# Tuning a minibinder against a Nocardiaceae anti-sigma factor antagonist

The target was an anti-sigma factor antagonist from Nocardiaceae. Its binding site was a largely hydrophobic helical surface, bordered by loops and charged residues.

Target sequence: MPDSSSGPRFEIEVEAFGSTSVVTVIGDIDMTTTESFRSAIESALTASPTALVVDFTEVGFLGTSAMTVLVSAHDRVGEETSILVVANKPATRRPFELAGLTDVLSVHSTRTSAVESAQGSGPGTD

Starting 87-residue minibinder: SPRLEEFMREILKNYLEVAKDDLEHYKEKGYYPPEEAEAAIRRIEEALRRGAPIEELYELIREAPEEVKRGLVLLLFYYILRRRRAQ

Co-folded model of the target and the binder:
Amino acid sequence: MPDSSSGPRFEIEVEAFGSTSVVTVIGDIDMTTTESFRSAIESALTASPTALVVDFTEVGFLGTSAMTVLVSAHDRVGEETSILVVANKPATRRPFELAGLTDVLSVHSTRTSAVESAQGSGPGTD
Amino acid sequence: SPRLEEFMREILKNYLEVAKDDLEHYKEKGYYPPEEAEAAIRRIEEALRRGAPIEELYELIREAPEEVKRGLVLLLFYYILRRRRAQ
């Protein structure tokens, strides 16, 4: 049996709030965890939500593979589902800025702001 | 055109920064990416740094492992679409 000592955890939770799906990720998204992340995104989209909020608040590293998953999802759902991202740290926000994705994916500093935007109440200042 | 070439070089520079962050992350975790991917990233970066012609950059991208090509192509595609809805 492998050593059971704990390393960094990777966890994903998928929740629904009305027509909004929320995917919450804890840990690092890299080549070792990308397929778990991809599966969670696909699962969240199965319900055909009007919005998908992906919350990276507890993510320590957000690799290029995670961005590829999100870009592919965005391309597939088009205008049917808005994809919003919560990225409140340099480690999670800067990759989107460098890749020029802040105009393609709706990037927010807080979960509240993302969810409010997803409900169509207009852009929140928060 | 020279302006398009400068734009593509800028996008490539930004992508390579994110790709190098990936590489450093894997090294810190003790996961070494395939030697082919690391070598490809290094070759593109060196060519970009010395101002290689766009044709050389294109060939280096074409020769890169699929993982590198796919990520770069998707991000570049979104950059182009974003910039150009009227051009």

Binder helix 1 ran from target L98 past T64 to the loop around D30, while binder helix 4 covered target V71 and the stretch from A99 to V104. All structures and binding outcomes here were computed predictions, not measurements. Below, residues belong to the binder unless marked as the target's.

## 1. Y78W

Y78, on helix 4, lay against target V71, H74, L101 and V104 and made hydrogen bonds there. Y78W was likely a wash and was not kept. Tryptophan found no steady contact, and R82 lost its salt bridge to target D103, so the contacts did not explain the tie.

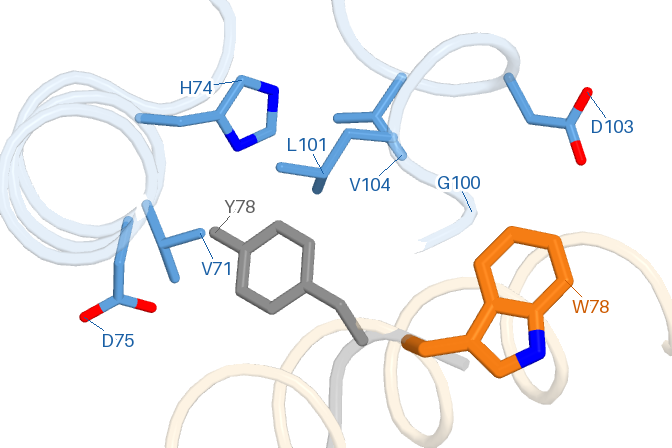
Y78W near target V71, H74 and V104, with the old side chain gray, the new one orange and target residues blue. Each close-up shows one of several predicted models, with close polar atoms joined by dashes; the description keeps to bonds found in a majority of the models.

## 2. Y79F

Neighboring Y79 rested on target A99 and G100. With Y79F in place, the binder was predicted to outperform the starting sequence, and it became the working design. F79 met target G100 and L101, although Y78 lost its hydrogen bonds to the target backbone and R82 its salt bridge. This nonpolar patch may have preferred a ring without a hydroxyl.

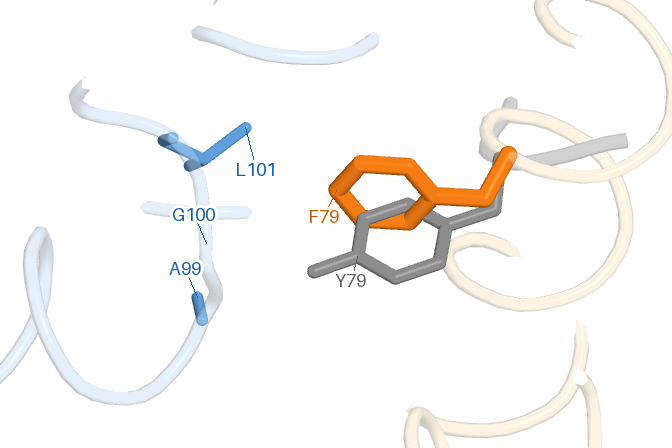
Y79F beside target A99, G100 and L101, with the old binder overlaid on the new pose.

## 3. V18L

V18, on helix 1, touched target T64, P95 and L98. With V18L, binding was expected to increase, and the mutation was kept. Leucine held target P95 and L98, while N14 lost a hydrogen bond to the target backbone. The longer side chain perhaps filled this hydrophobic space better.

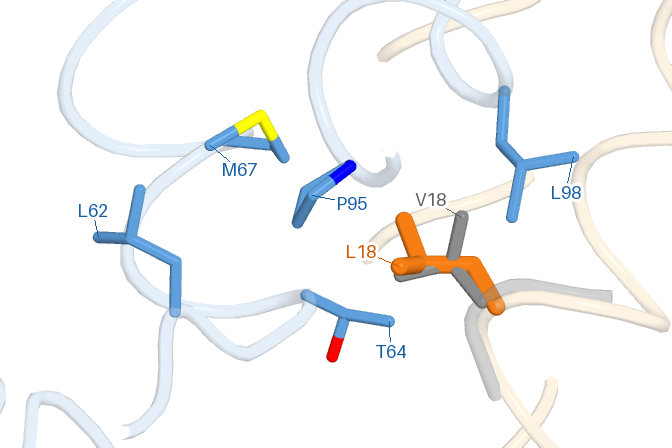
V18L among target T64, P95 and L98.

## 4. A19H+L75V

A19 on helix 1 grazed target T64, and L75 on helix 4 leaned on target V71. The A19H+L75V variant was predicted to bind less strongly and was dropped. Histidine added no contact and valine lost hold of target V71, suggesting that it was too short.

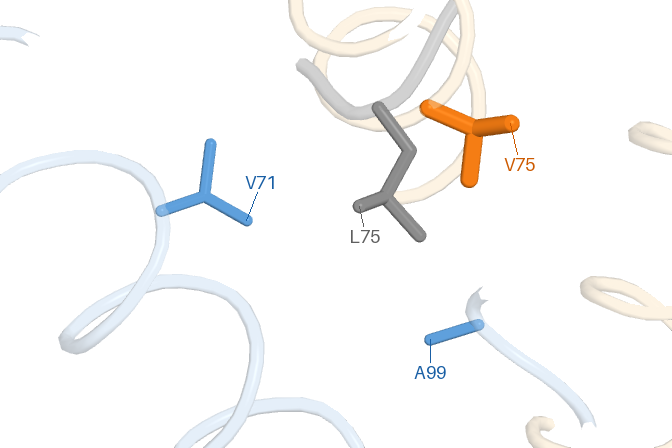
L75V near target V71 and A99.

## 5. D21W+Y31H

D21 on helix 1 formed a salt bridge with target R94, and loop residue Y31 touched target T32. Predicted binding went down with D21W+Y31H, so neither stayed. W21 spread across target F61, A91, R94 and P95, but H31 made no steady contact. The lost loop contact or the tryptophan's bulk may have outweighed the new packing.

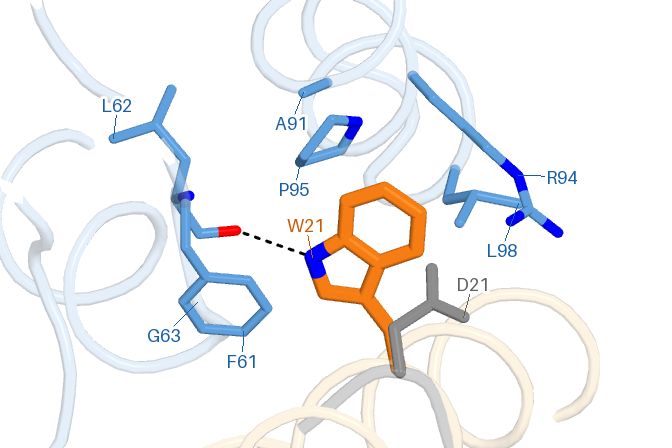
D21W beside target F61, R94 and P95.

## 6. R3E+N14G

On helix 1, R3 had no steady partner and N14 touched target L98. R3E+N14G was likely an improvement, and both were carried forward. E3 stayed unengaged, G14 only brushed target L98, and L75 slipped off target V71. Nothing in these contacts explained the gain.

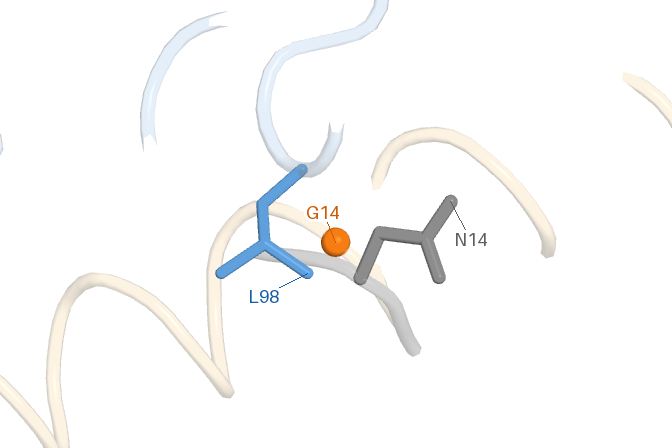
N14G next to target L98.

## 7. F79W

F79 sat against target A99, G100, L101 and V104. With F79W in place, the binder underperformed the working design in the prediction, so phenylalanine stayed. Tryptophan kept most contacts and hydrogen-bonded to the backbone of target A99, but its larger ring perhaps fitted less comfortably.

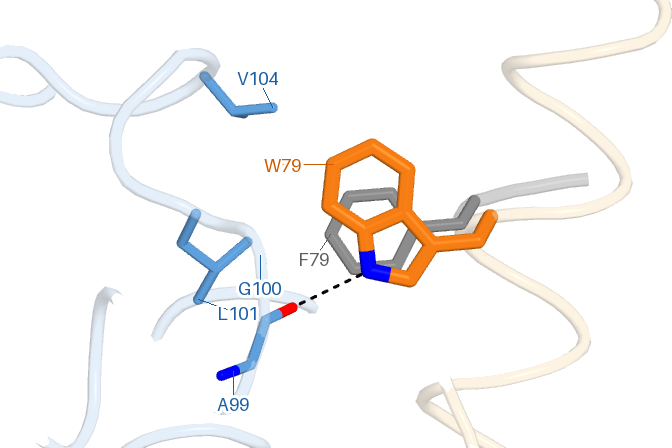
F79W against target A99, G100, L101 and V104.

## 8. Y15H+Y78F

Y15 on helix 1 touched target T64, while Y78 contacted target V71, D75 and V104 and hydrogen-bonded to target H74. With Y15H+Y78F, binding was expected to rise, and both joined the working design.

H15 hydrogen-bonded to the backbone of target A99, F78 lay on target V71, H74 and V104, and L75 settled onto target M67, T68 and V71. The new polar anchor, closer seating of helix 4, or both could have helped.

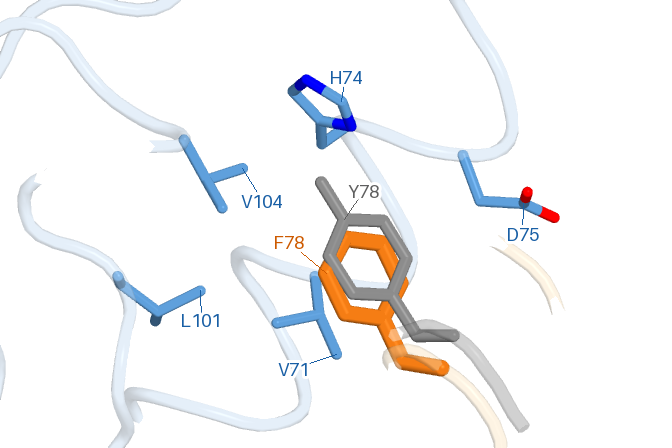
Y78F beside target V71, H74 and V104.

## 9. R70D+F79W

On helix 4, R70 had no steady partner, while F79 covered target A99 through L101 and V104. The R70D+F79W variant was modelled as binding less strongly and was discarded. Neither new residue held a contact, so losing the packing at position 79 was a plausible cause.

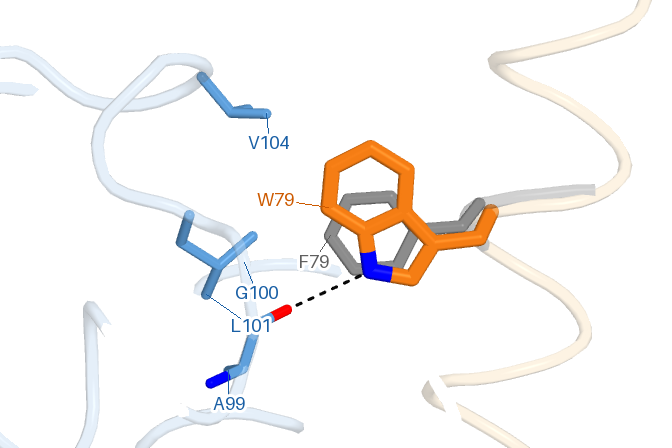
F79W near target A99, G100, L101 and V104.

## 10. F79W

Here F79, on that same target patch, was changed alone in the design carrying H15 and F78. Computed binding went down with F79W, and it was rejected. Tryptophan hydrogen-bonded to the backbone of target A99 but left target L101, consistent with a patch better sized for phenylalanine.

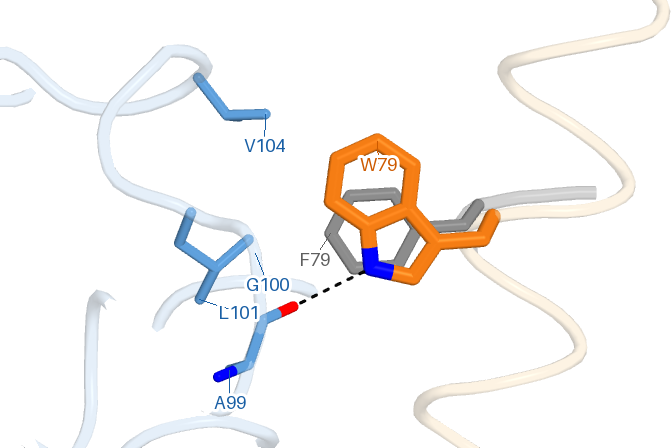
F79W alongside target A99, G100, L101 and V104.

## 11. G71A

G71, on helix 4, lay just within reach of target T64 and T68. G71A was likely a large setback, so glycine stayed. Alanine only skimmed target T64, while Y31 lost target T32 and L75 lost target V71. Even a methyl group may have been enough to wedge the helices apart.

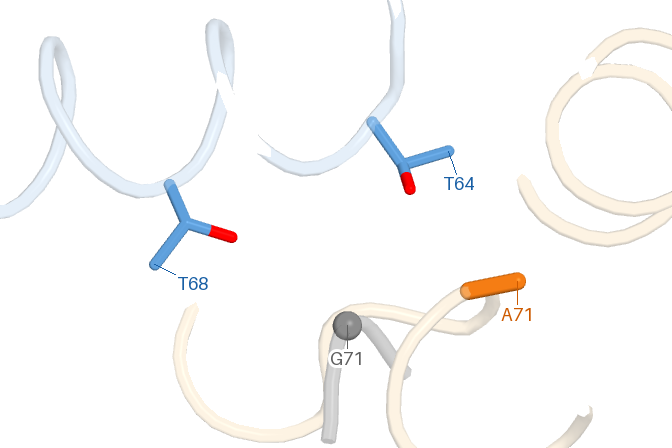
G71A facing target T64 and T68.

## 12. R85D

R85, near the end of helix 4, formed a salt bridge with target D75. With R85D in place, the binder was predicted to underperform the working design, which stood. The bridge vanished, as one would expect when a negative charge replaces a positive one near an aspartate.

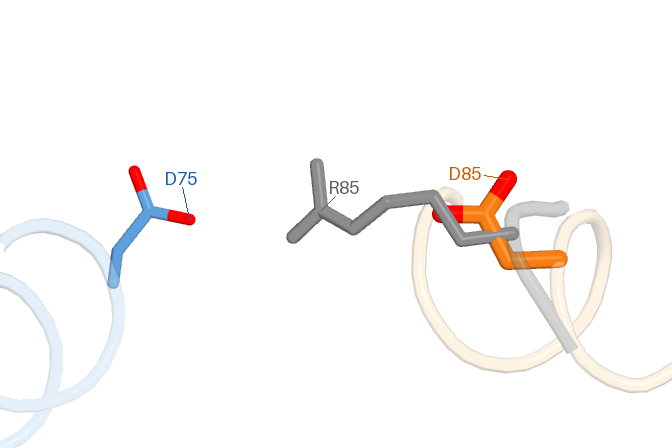
R85D near target D75.

## 13. Y32G

Loop residue Y32 had no steady contact with the target. With Y32G, binding was expected to fall sharply, and the mutation was dropped. Glycine made no contact either, but L75 lost target M67 and T68, and R85 lost its salt bridge. The tyrosine may have supported the binder's own fold.

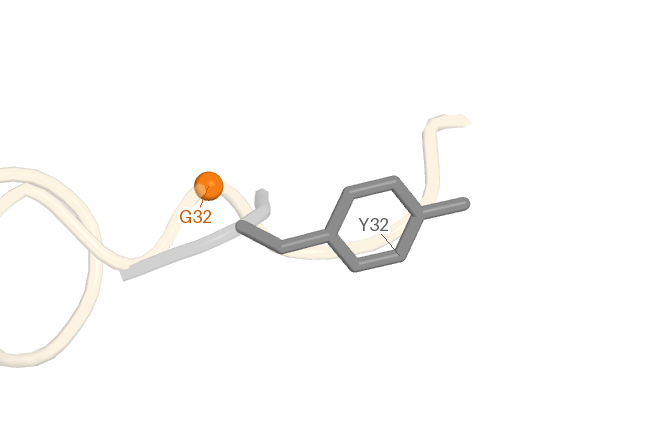
Y32G, with no target residue close enough to show.

## 14. I11K+E67I+L81K

I11 on helix 1, E67 in a loop and L81 on helix 4 all lacked steady target partners. The I11K+E67I+L81K variant was predicted to bind more strongly and became the working design.

I67 packed against target M31, and K81 took over from R85 in pairing with target D75. K11 stayed unengaged, and L75 lost target T68. The hydrophobic contact and relocated bridge were plausible contributors, though no mutation was tested alone.

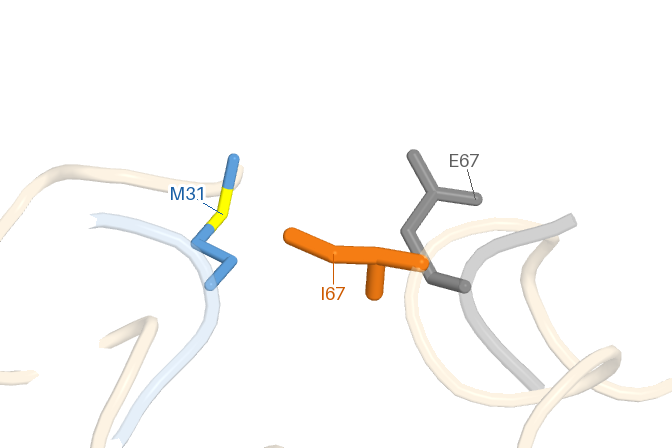
E67I beside target M31.

## 15. R83F

R83, on helix 4, made no lasting target contact. Predicted binding stayed put with R83F, which was not adopted. Phenylalanine also found no partner, and although L75 lost target M67, the position seemed to matter little.

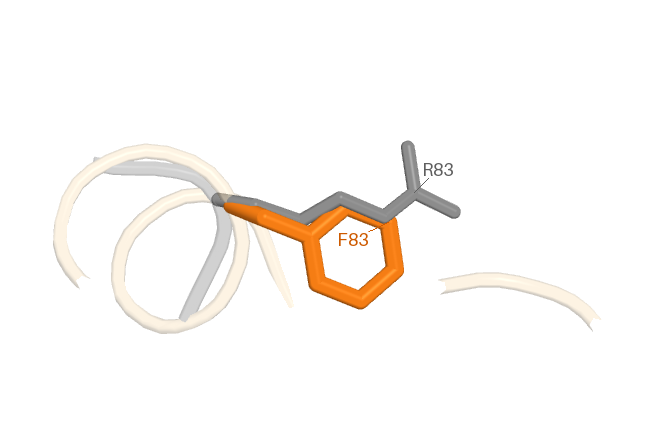
R83F, with no target residue near enough to draw.

## 16. L75M+F78E

L75 touched target M67 and V71, and F78 touched target V71, D75 and V104. L75M+F78E was likely a major setback and was discarded. M75 shifted to target T64 and A99, while H15 lost target A99. E78 kept target V71 but sat close to target D75. Charge repulsion and disturbed packing could both have contributed.

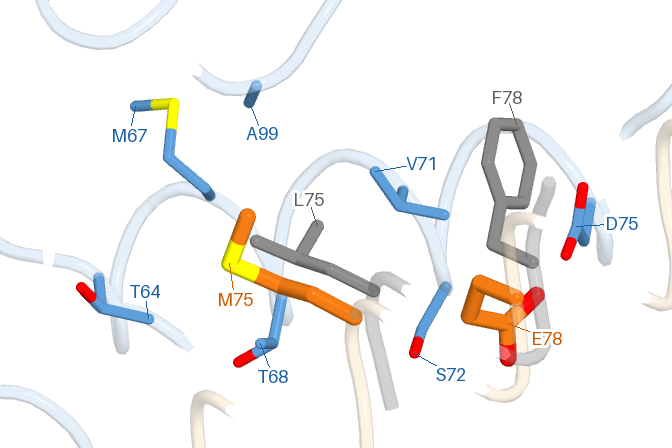
L75M+F78E among target T64, V71, D75 and A99.

## 17. H15F+L75P

H15 hydrogen-bonded to the backbone of target A99, and L75 lay on target M67 and V71. With H15F+L75P in place, the binder was predicted to fall far short of the working design, so neither stayed. F15 touched target A99 without the hydrogen bond, and P75 reached only target T68. Proline may also have distorted helix 4.

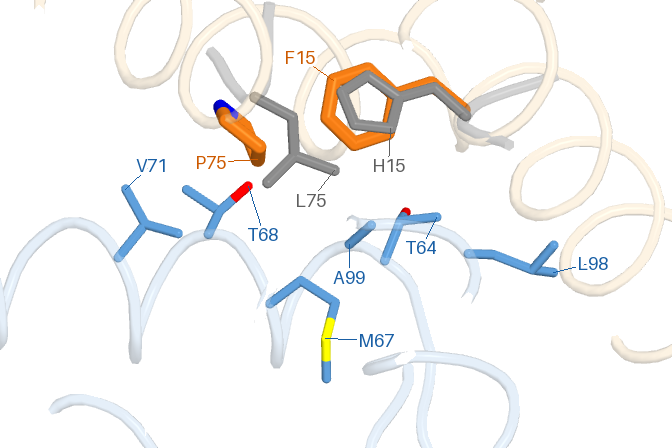
H15F+L75P near target M67, T68, V71 and A99.

## 18. E17L+F78L

E17 on helix 1 paired with target R94 and touched target L98, while F78 covered target V71, D75 and V104. With E17L+F78L, binding was expected to decrease, and the pair was dropped. L17 kept only target L98, L78 kept only target V71, and H15 lost target A99. Reduced packing, the missing salt bridge, or both may have been responsible.

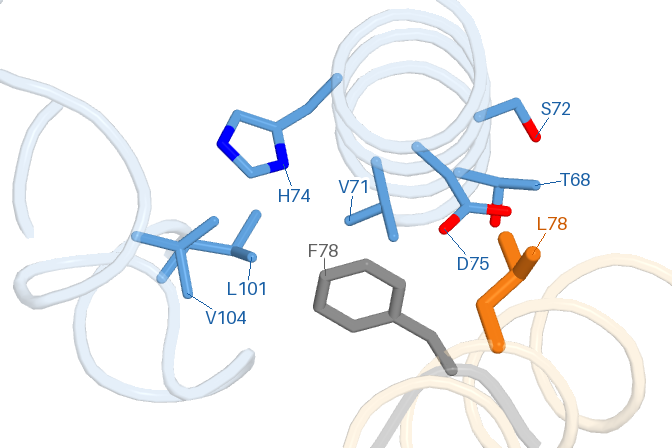
F78L beside target V71, D75 and V104.

## 19. D21Q

D21 formed a salt bridge with target R94. The D21Q variant was predicted to bind about as strongly, and aspartate stayed. Glutamine only grazed target F61, R94 and L98, and E17 lost its bridge too, suggesting that these charge pairs contributed little.

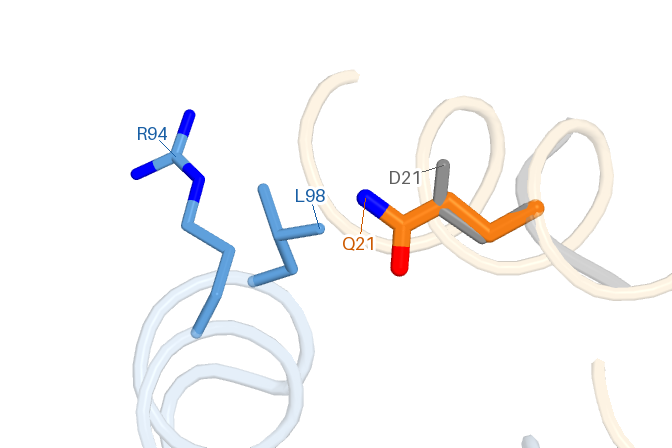
D21Q near target R94 and L98.

## The final design and what the predictions favored

Variant 14 was the best overall, with a confidently modelled interface and predicted binding far better than the start. It carried R3E+I11K+N14G+Y15H+V18L+E67I+Y78F+Y79F+L81K.

Final sequence: SPELEEFMREKLKGHLELAKDDLEHYKEKGYYPPEEAEAAIRRIEEALRRGAPIEELYELIREAPEIVKRGLVLLLFFFIKRRRRAQ

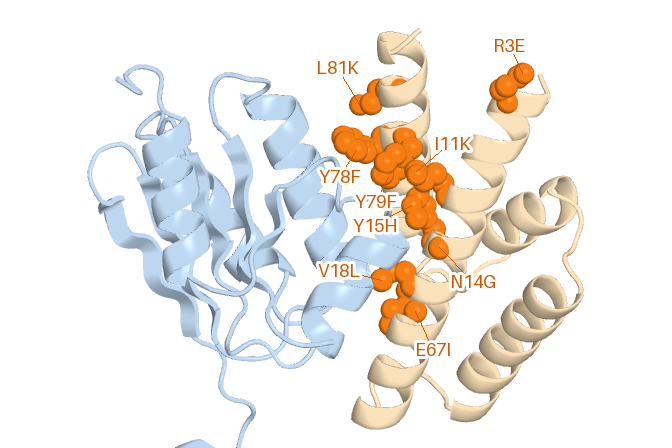
The final complex, with the target pale blue, the binder pale orange and side chains that differ from the start as orange spheres.

The predictions favored a hydrophobic center with carefully sized side chains: leucine at 18 against target P95 and L98, leucine at 75 against target M67 and V71, and phenylalanines at 78 and 79 over target V71, V104 and A99 through L101. Around it, the favored combinations included histidine at 15 to hydrogen-bond to target A99, a hydrophobe at 67 for target M31, and a positive charge at 81 or 85 for target D75.

Several polar contacts persisted but were never tested by mutation: D22 with target T64, H25 with target D30, Y26 with target M31, and K29 with target D28.

The predictions disfavored tryptophan at 79, aspartate at 85 and, especially, alanine in place of G71 or glycine in place of Y32. Replacing L75, or putting glutamate or leucine at 78, also fared poorly, though those mutations were only tried in pairs.